# Mutations in a minibinder against ribonuclease H

Target, ribonuclease H: MIRFIATDGGYRSSTNIGAWAFVVEGDISIVDFGTEEGTTNQKMELKAIIEALKYAKNNFPNEEIGILSDSAYCVNGMNQRWFDKWVLNKWLNSKKEPVKNKELWQELIELDKEMNVKYIKIKGHNGDELNEIADFEVNRAMDLWEQKNIE

Starting binder: MKIEEMIEELEKQMRKFPRYFYEKYRKAKKAGASPEELKKLRKIFKKVYKIFLKEMKKLYKKLKKE

Predicted structure:
Amino acid sequence: MIRFIATDGGYRSSTNIGAWAFVVEGDISIVDFGTEEGTTNQKMELKAIIEALKYAKNNFPNEEIGILSDSAYCVNGMNQRWFDKWVLNKWLNSKKEPVKNKELWQELIELDKEMNVKYIKIKGHNGDELNEIADFEVNRAMDLWEQKNIE
Amino acid sequence: MKIEEMIEELEKQMRKFPRYFYEKYRKAKKAGASPEELKKLRKIFKKVYKIFLKEMKKLYKKLKKE
Repeated sequence: MIRFIATDGGYRSSTNIGAWAFVVEGDISIVDFGTEEGTTNQKMELKAIIEALKYAKNNFPNEEIGILSDSAYCVNGMNQRWFDKWVLNKWLNSKKEPVKNKELWQELIELDKEMNVKYIKIKGHNGDELNEIADFEVNRAMDLWEQKNIE
Repeated sequence: MKIEEMIEELEKQMRKFPRYFYEKYRKAKKAGASPEELKKLRKIFKKVYKIFLKEMKKLYKKLKKE
């Protein structure tokens, strides 16, 4: 039986705040989130998956995990194993610069090696309710941060 | 009750509410709720959330004046 976890990340340039969130499918929903100043959408999408897998590793050991994400960047990167070529090229891109988000990718890959994970691309606007909740939690996290930090 | 304690309690409620909403939403979907009924539930969730934000903003303004 596969345990599904929806993830999402976002960034608001107007306030320079980003957020990640995940939502665990189950009888009692488990939701977590966090914020980060001066980040990007891609970083927050990666961070959401990383935090979801950390949670799953501690709470659902030996279960198959299904990550639901609308991020083609994250899903394709894992499923097409972009990192195999990055490792061969010492984590440099075609311009001989460090691969973008290298450290986050490395962290995700290490978690993936220790777990049984499937990465599933979804469209958020097509009614996946878990992803809709994750998206709401991302926006809620940024709203809460803004209430505390910006008048 | 102190403003700081009111803020802490409101933050707890804001954390709990999405979890309870997701549980109720999922149960309604399993019970055969129509797409329109599910849409109404999402609208209610957004309204309640906006109320929480408005109250949190008021409390932080009061705290800053102290």

All structures and binding changes described here come from computation on predicted interfaces, and none is measured.

## Trial 1: Tyr25→Trp

Tyr25, in the binder's first helix, has no assignable contacts because the starting design cannot be placed reliably on the target. With Trp, computed binding is essentially unchanged. The placement remains uncertain, and the starting design stays the parent.

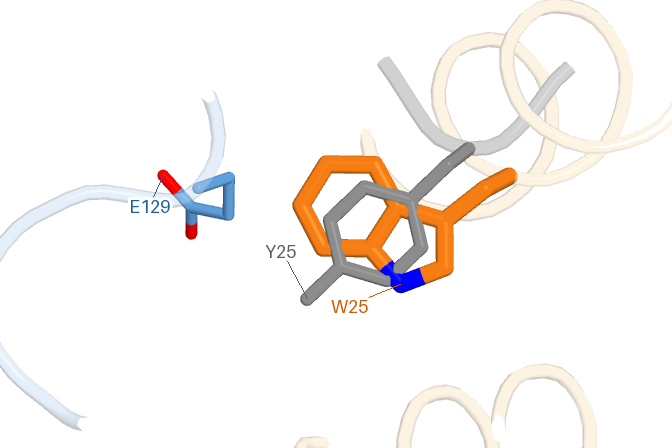
Tyr25→Trp with target Glu129; close-ups show the old side chain in gray, the new one in orange and target residues in blue. Here and below, any dashes link polar atoms that lie close in one sampled model; a bond that most other predictions lack is treated as absent in the text.

## Trial 2: Tyr25→Gln and Tyr60→Phe

One tyrosine in each helix is replaced, neither with defined contacts. The pair is expected to reduce affinity and is dropped. Without a dependable binding mode, contacts cannot explain why.

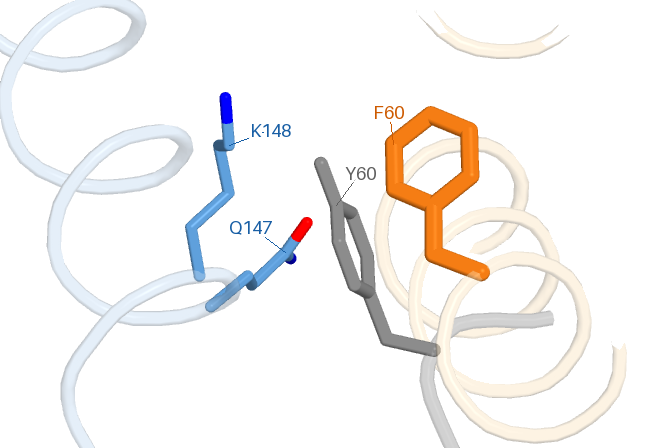
Tyr60→Phe with target Gln147 and Lys148.

## Trial 3: Glu11→Pro

Glu11, in the first helix, likewise has no known partner. Proline is predicted to be harmful. The binder still lacks a settled position, and proline may disturb the helix because it has no backbone NH to donate.

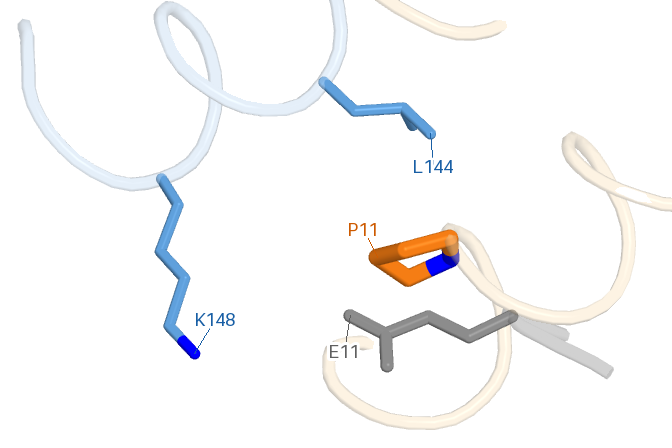
Glu11→Pro with target Leu144 and Lys148.

## Trial 4: Arg15→Ser and Tyr22→Phe

Both residues lie in the first helix, without established contacts. Computed binding goes up, and this variant becomes the parent. A defined interface emerges, with Phe22 against target Glu132 and Ile133 and Ser15 grazing target Arg140. Losing the hydroxyl may ease burial of the ring, and losing Arg15 may relieve repulsion from Arg140, but the two effects cannot be separated.

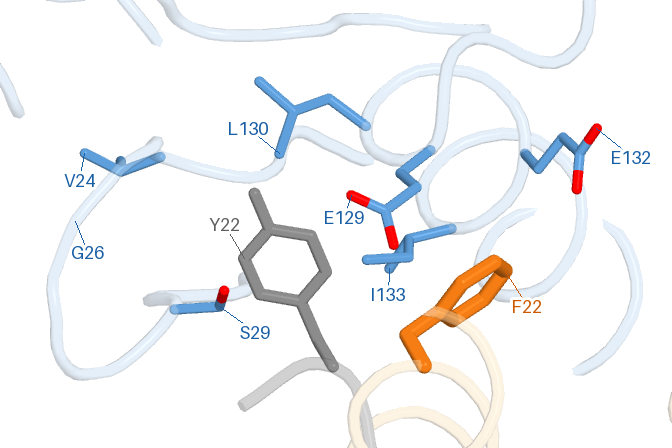
Tyr22→Phe with target residues including Glu129, Glu132 and Ile133.

## Trial 5: Glu23→Arg

Glu23, in the first helix, makes no persistent target contact. Reversing its charge is predicted to be harmless but brings no gain, so the parent stands. Arg23 also finds no lasting partner, which probably explains the tolerance, although binder Arg19 now rests against target Ser29.

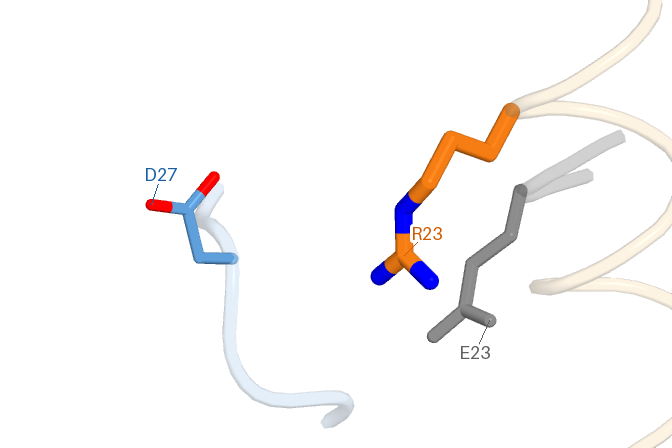
Glu23→Arg with target Asp27.

## Trial 6: Leu53→Phe

Leu53, in the second helix, lies against target Asp143 and Gln147. The Phe variant is predicted to bind worse. It no longer docks reliably, perhaps because the rigid ring fits poorly in leucine's space.

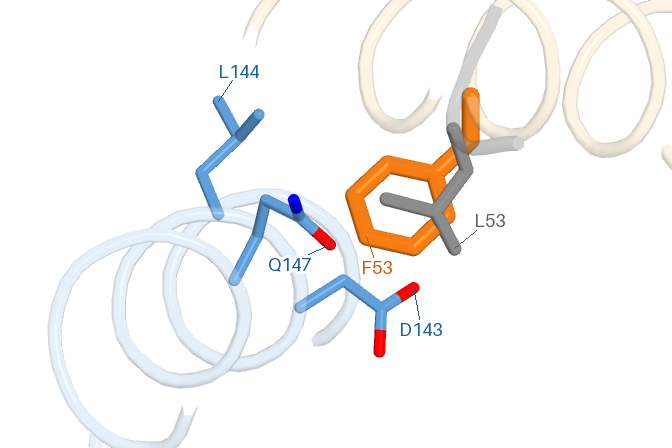
Leu53→Phe with target Asp143, Leu144 and Gln147.

## Trial 7: Tyr60→Phe

Tyr60, late in the second helix, rests on target Gln147 and Lys148. Computed binding goes down sharply with Phe, and the binder's placement becomes uncertain. No hydrogen bond is assigned to the lost hydroxyl, so the contacts leave this drop unexplained.

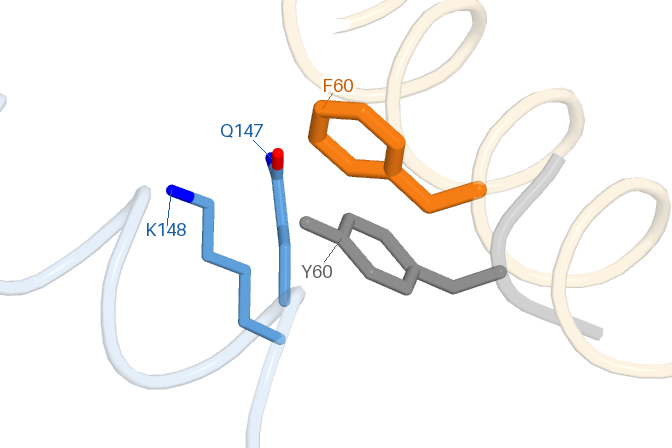
Tyr60→Phe with target Gln147 and Lys148.

## Trial 8: Pro18→Gly

Pro18 sits within the first helix, against target Phe136. Glycine is expected to enhance affinity greatly and is carried forward.

Gly18 only brushes Phe136, but other binder residues engage: Glu11 meets target Leu144, Met14 meets target Arg140, and Ser15 hydrogen-bonds to target Glu137. In the second helix, Leu53 loses its packing against target Asp143 and Gln147, as does Lys57 against Gln147. Removing the proline ring may let the first helix settle closer to the target.

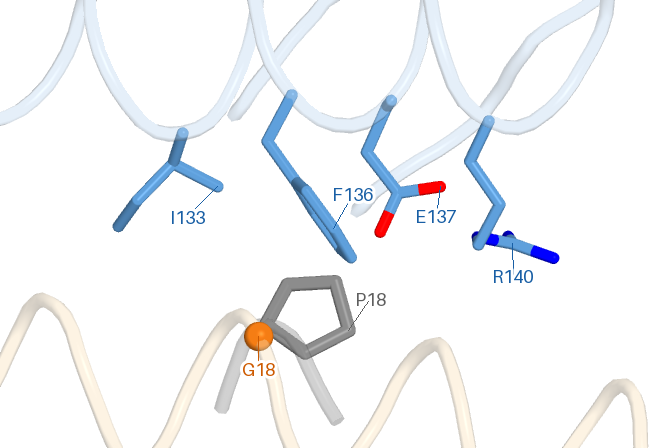
Pro18→Gly with target Ile133, Phe136, Glu137 and Arg140.

## Trial 9: Ser15→Tyr and Arg19→Tyr

In the parent's first helix, Ser15 hydrogen-bonds to target Glu137 and Arg19 touches target Ser29. The double mutant is predicted to bind much worse.

Tyr15 bonds to the Ser29 backbone instead, and Tyr19 lies against target Ile28 and Ser29. Binder Glu23 and Leu53 gain packing, but the backbone hydrogen bonds linking binder Leu53 and Lys57 to target Gln147 disappear. One or both rings may shift the whole binder.

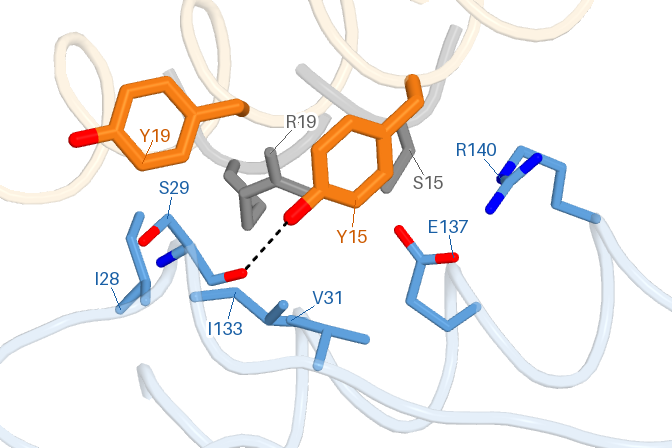
Ser15→Tyr and Arg19→Tyr with target residues including Ile28, Ser29 and Glu137.

## Trial 10: Leu53→His

Leu53 now engages target Gln147 through a backbone hydrogen bond. Histidine is predicted to be very harmful. It keeps that bond, adds another to Gln147 and presses against target Asp143 and Gln147, while binder Lys57 loses its bond to Gln147. The ring may disturb this arrangement or be costly to desolvate, outweighing the added contacts.

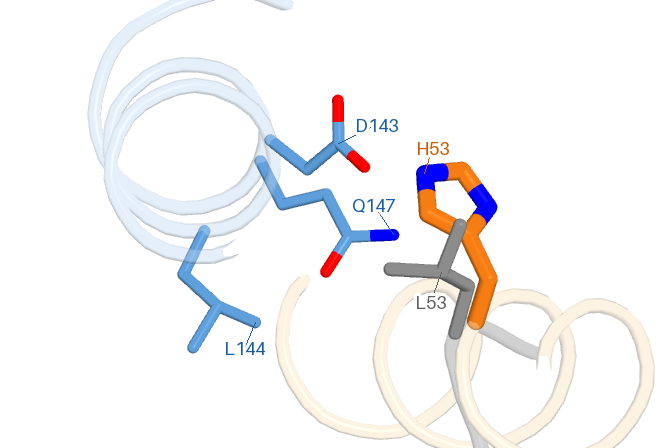
Leu53→His with target Asp143, Leu144 and Gln147.

## Trial 11: Arg19→Lys and Arg42→Gln

Arg19 touches target Ser29, while Arg42, in the second helix, forms a salt bridge with target Glu132. Together the mutations are expected to reduce affinity substantially.

Lys19 bonds to the Ser29 backbone and contacts target Val31, whereas Gln42 has no stable partner. Binder Leu53 and Lys57 also lose their bonds to target Gln147. The missing salt bridge is a plausible cause, though neither mutation is tested alone.

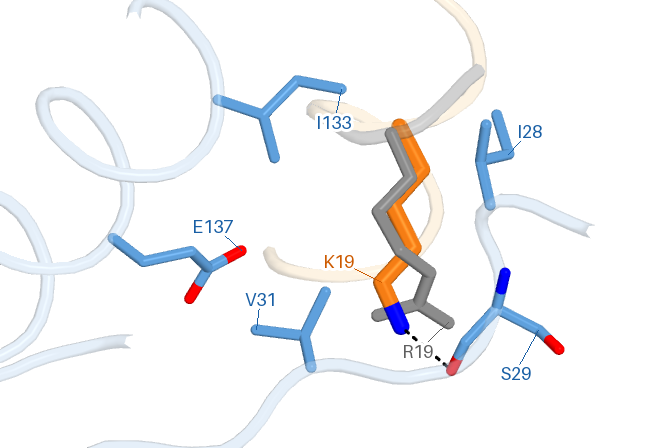
Arg19→Lys with target residues including Ser29, Val31 and Ile133.

## Trial 12: Glu11→Ser

Glu11 lies against target Leu144. The Ser variant is predicted to bind better and becomes the parent. Ser11 makes both backbone and side-chain hydrogen bonds with target Arg140. A short polar residue probably suits this spot better than a carboxylate beside leucine.

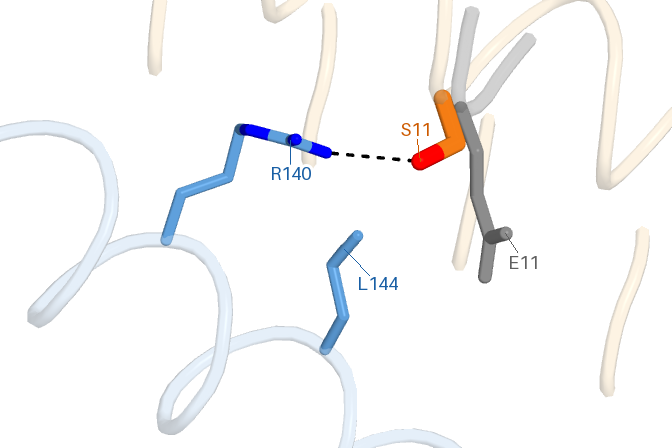
Glu11→Ser with target Arg140 and Leu144.

## Trial 13: Arg26→Lys and Tyr49→His

Arg26, in the first helix, forms a salt bridge with target Glu129. Tyr49, in the second, covers target Phe136, Arg140 and Asp143 and hydrogen-bonds to Asp143. Computed binding goes down steeply when both change.

Lys26 keeps the salt bridge, and His49 keeps the hydrogen bond but loses packing against Asp143. Binder Lys64 switches its hydrogen bond from the backbone of target Glu151 to that of Lys148. The smaller ring may fill the site less well, although Lys26 could also contribute.

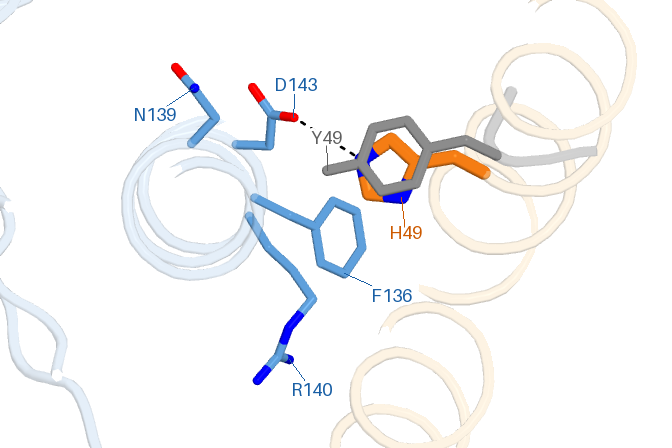
Tyr49→His with target Phe136, Asn139, Arg140 and Asp143.

## Trial 14: Lys29→Arg and Tyr60→Phe

Lys29, in the first helix, hydrogen-bonds to the backbone of target Asn126, and Tyr60 rests on target Gln147 and Lys148. Predicted affinity holds about level, and the parent is retained.

Arg29 bonds to the backbone of target Gly127 instead, Phe60 preserves the ring's contacts, and binder Tyr49 loses packing against target Asp143. The contrast with trial 7 suggests that tolerance of Phe60 depends on context, either the newer parent or the accompanying Arg29.

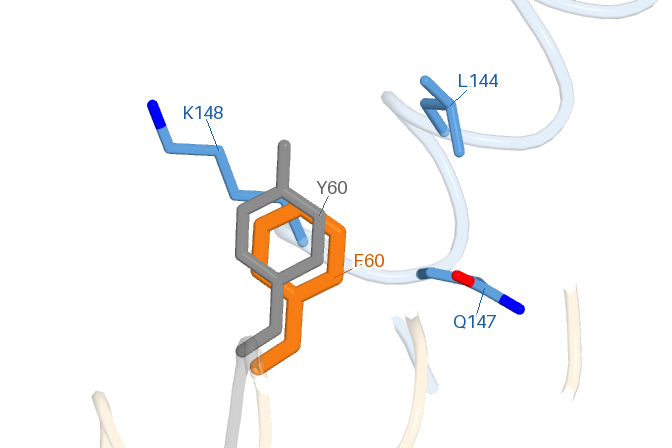
Tyr60→Phe with target Leu144, Gln147 and Lys148.

## Trial 15: Leu53→Phe

This mutation recurs in a parent carrying Gly18 and Ser11, where Leu53 has a backbone hydrogen bond with target Gln147. It is expected to reduce affinity markedly. Phe53 loses that bond and lies against target Asp143, which binder Tyr49 no longer packs against, while binder Lys57 gains packing on Gln147. As in trials 6 and 10, a ring seems to crowd this site.

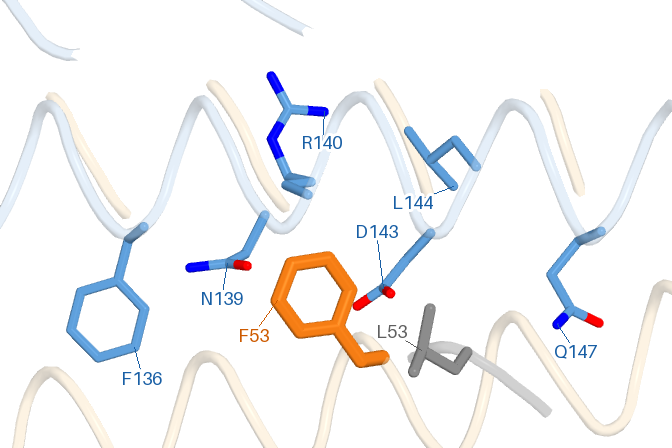
Leu53→Phe with target residues including Arg140, Asp143 and Gln147.

## Trial 16: Tyr60→Arg

Arginine replaces the ring that rests on target Gln147 and Lys148. Computed binding goes down. Arg60 contacts only Lys148, bringing two positive charges together, which probably contributes to the loss. Binder Met56 gains contact with Gln147, but binder Lys64 loses its bond to target Glu151.

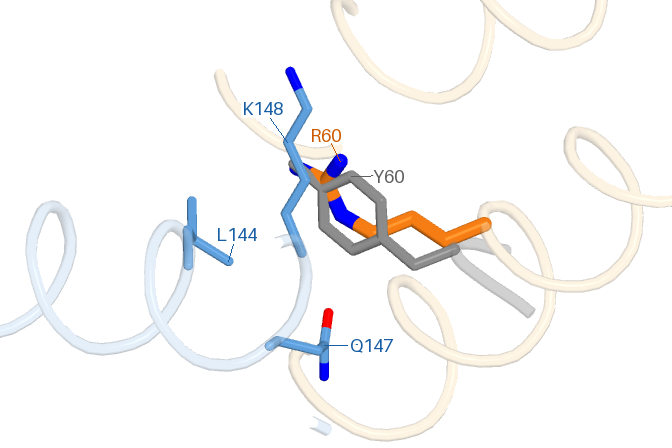
Tyr60→Arg with target Leu144, Gln147 and Lys148.

## Glu11→Ser, Arg15→Ser, Pro18→Gly and Tyr22→Phe combined

The best design comes from trial 12: MKIEEMIEELSKQMSKFGRYFFEKYRKAKKAGASPEELKKLRKIFKKVYKIFLKEMKKLYKKLKKE

It has a confidently modelled interface and is predicted to bind far better than the starting design.

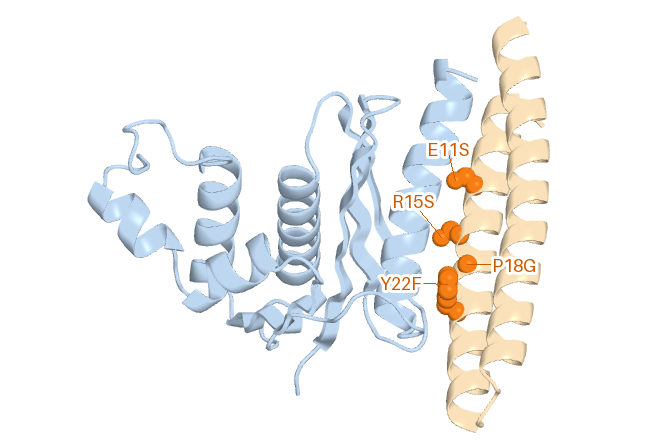
The final complex, with the target in pale blue, the binder in pale orange and side chains that differ from the start as orange spheres.

The predictions favor two binder helices laid along the target's helical surface from Glu129 to Lys148. In the first helix they favor small residues: Ser11 and Ser15 hydrogen-bond to target Arg140 and Glu137, and glycine is preferred to proline at position 18. Aromatic Phe22, Phe45 and Tyr49 surround target Phe136, with Tyr49 also bonding to target Asp143, while Met14 and Met56 cover target Leu144.

Around this core, the favored design pairs Arg26 and Arg42 with target Glu129 and Glu132, and lays Arg19 across target Ser29, Val31 and Ile133. It keeps backbone hydrogen bonds between binder positions 53 and 57 and target Gln147, and an aromatic ring at position 60, most dependably tyrosine.

The predictions disfavor proline at binder position 11, rings at 53 and a positive charge at 60. They also disfavor three pairs whose members are not tested separately: tyrosines at 15 and 19, Lys19 with Gln42, and Lys26 with His49.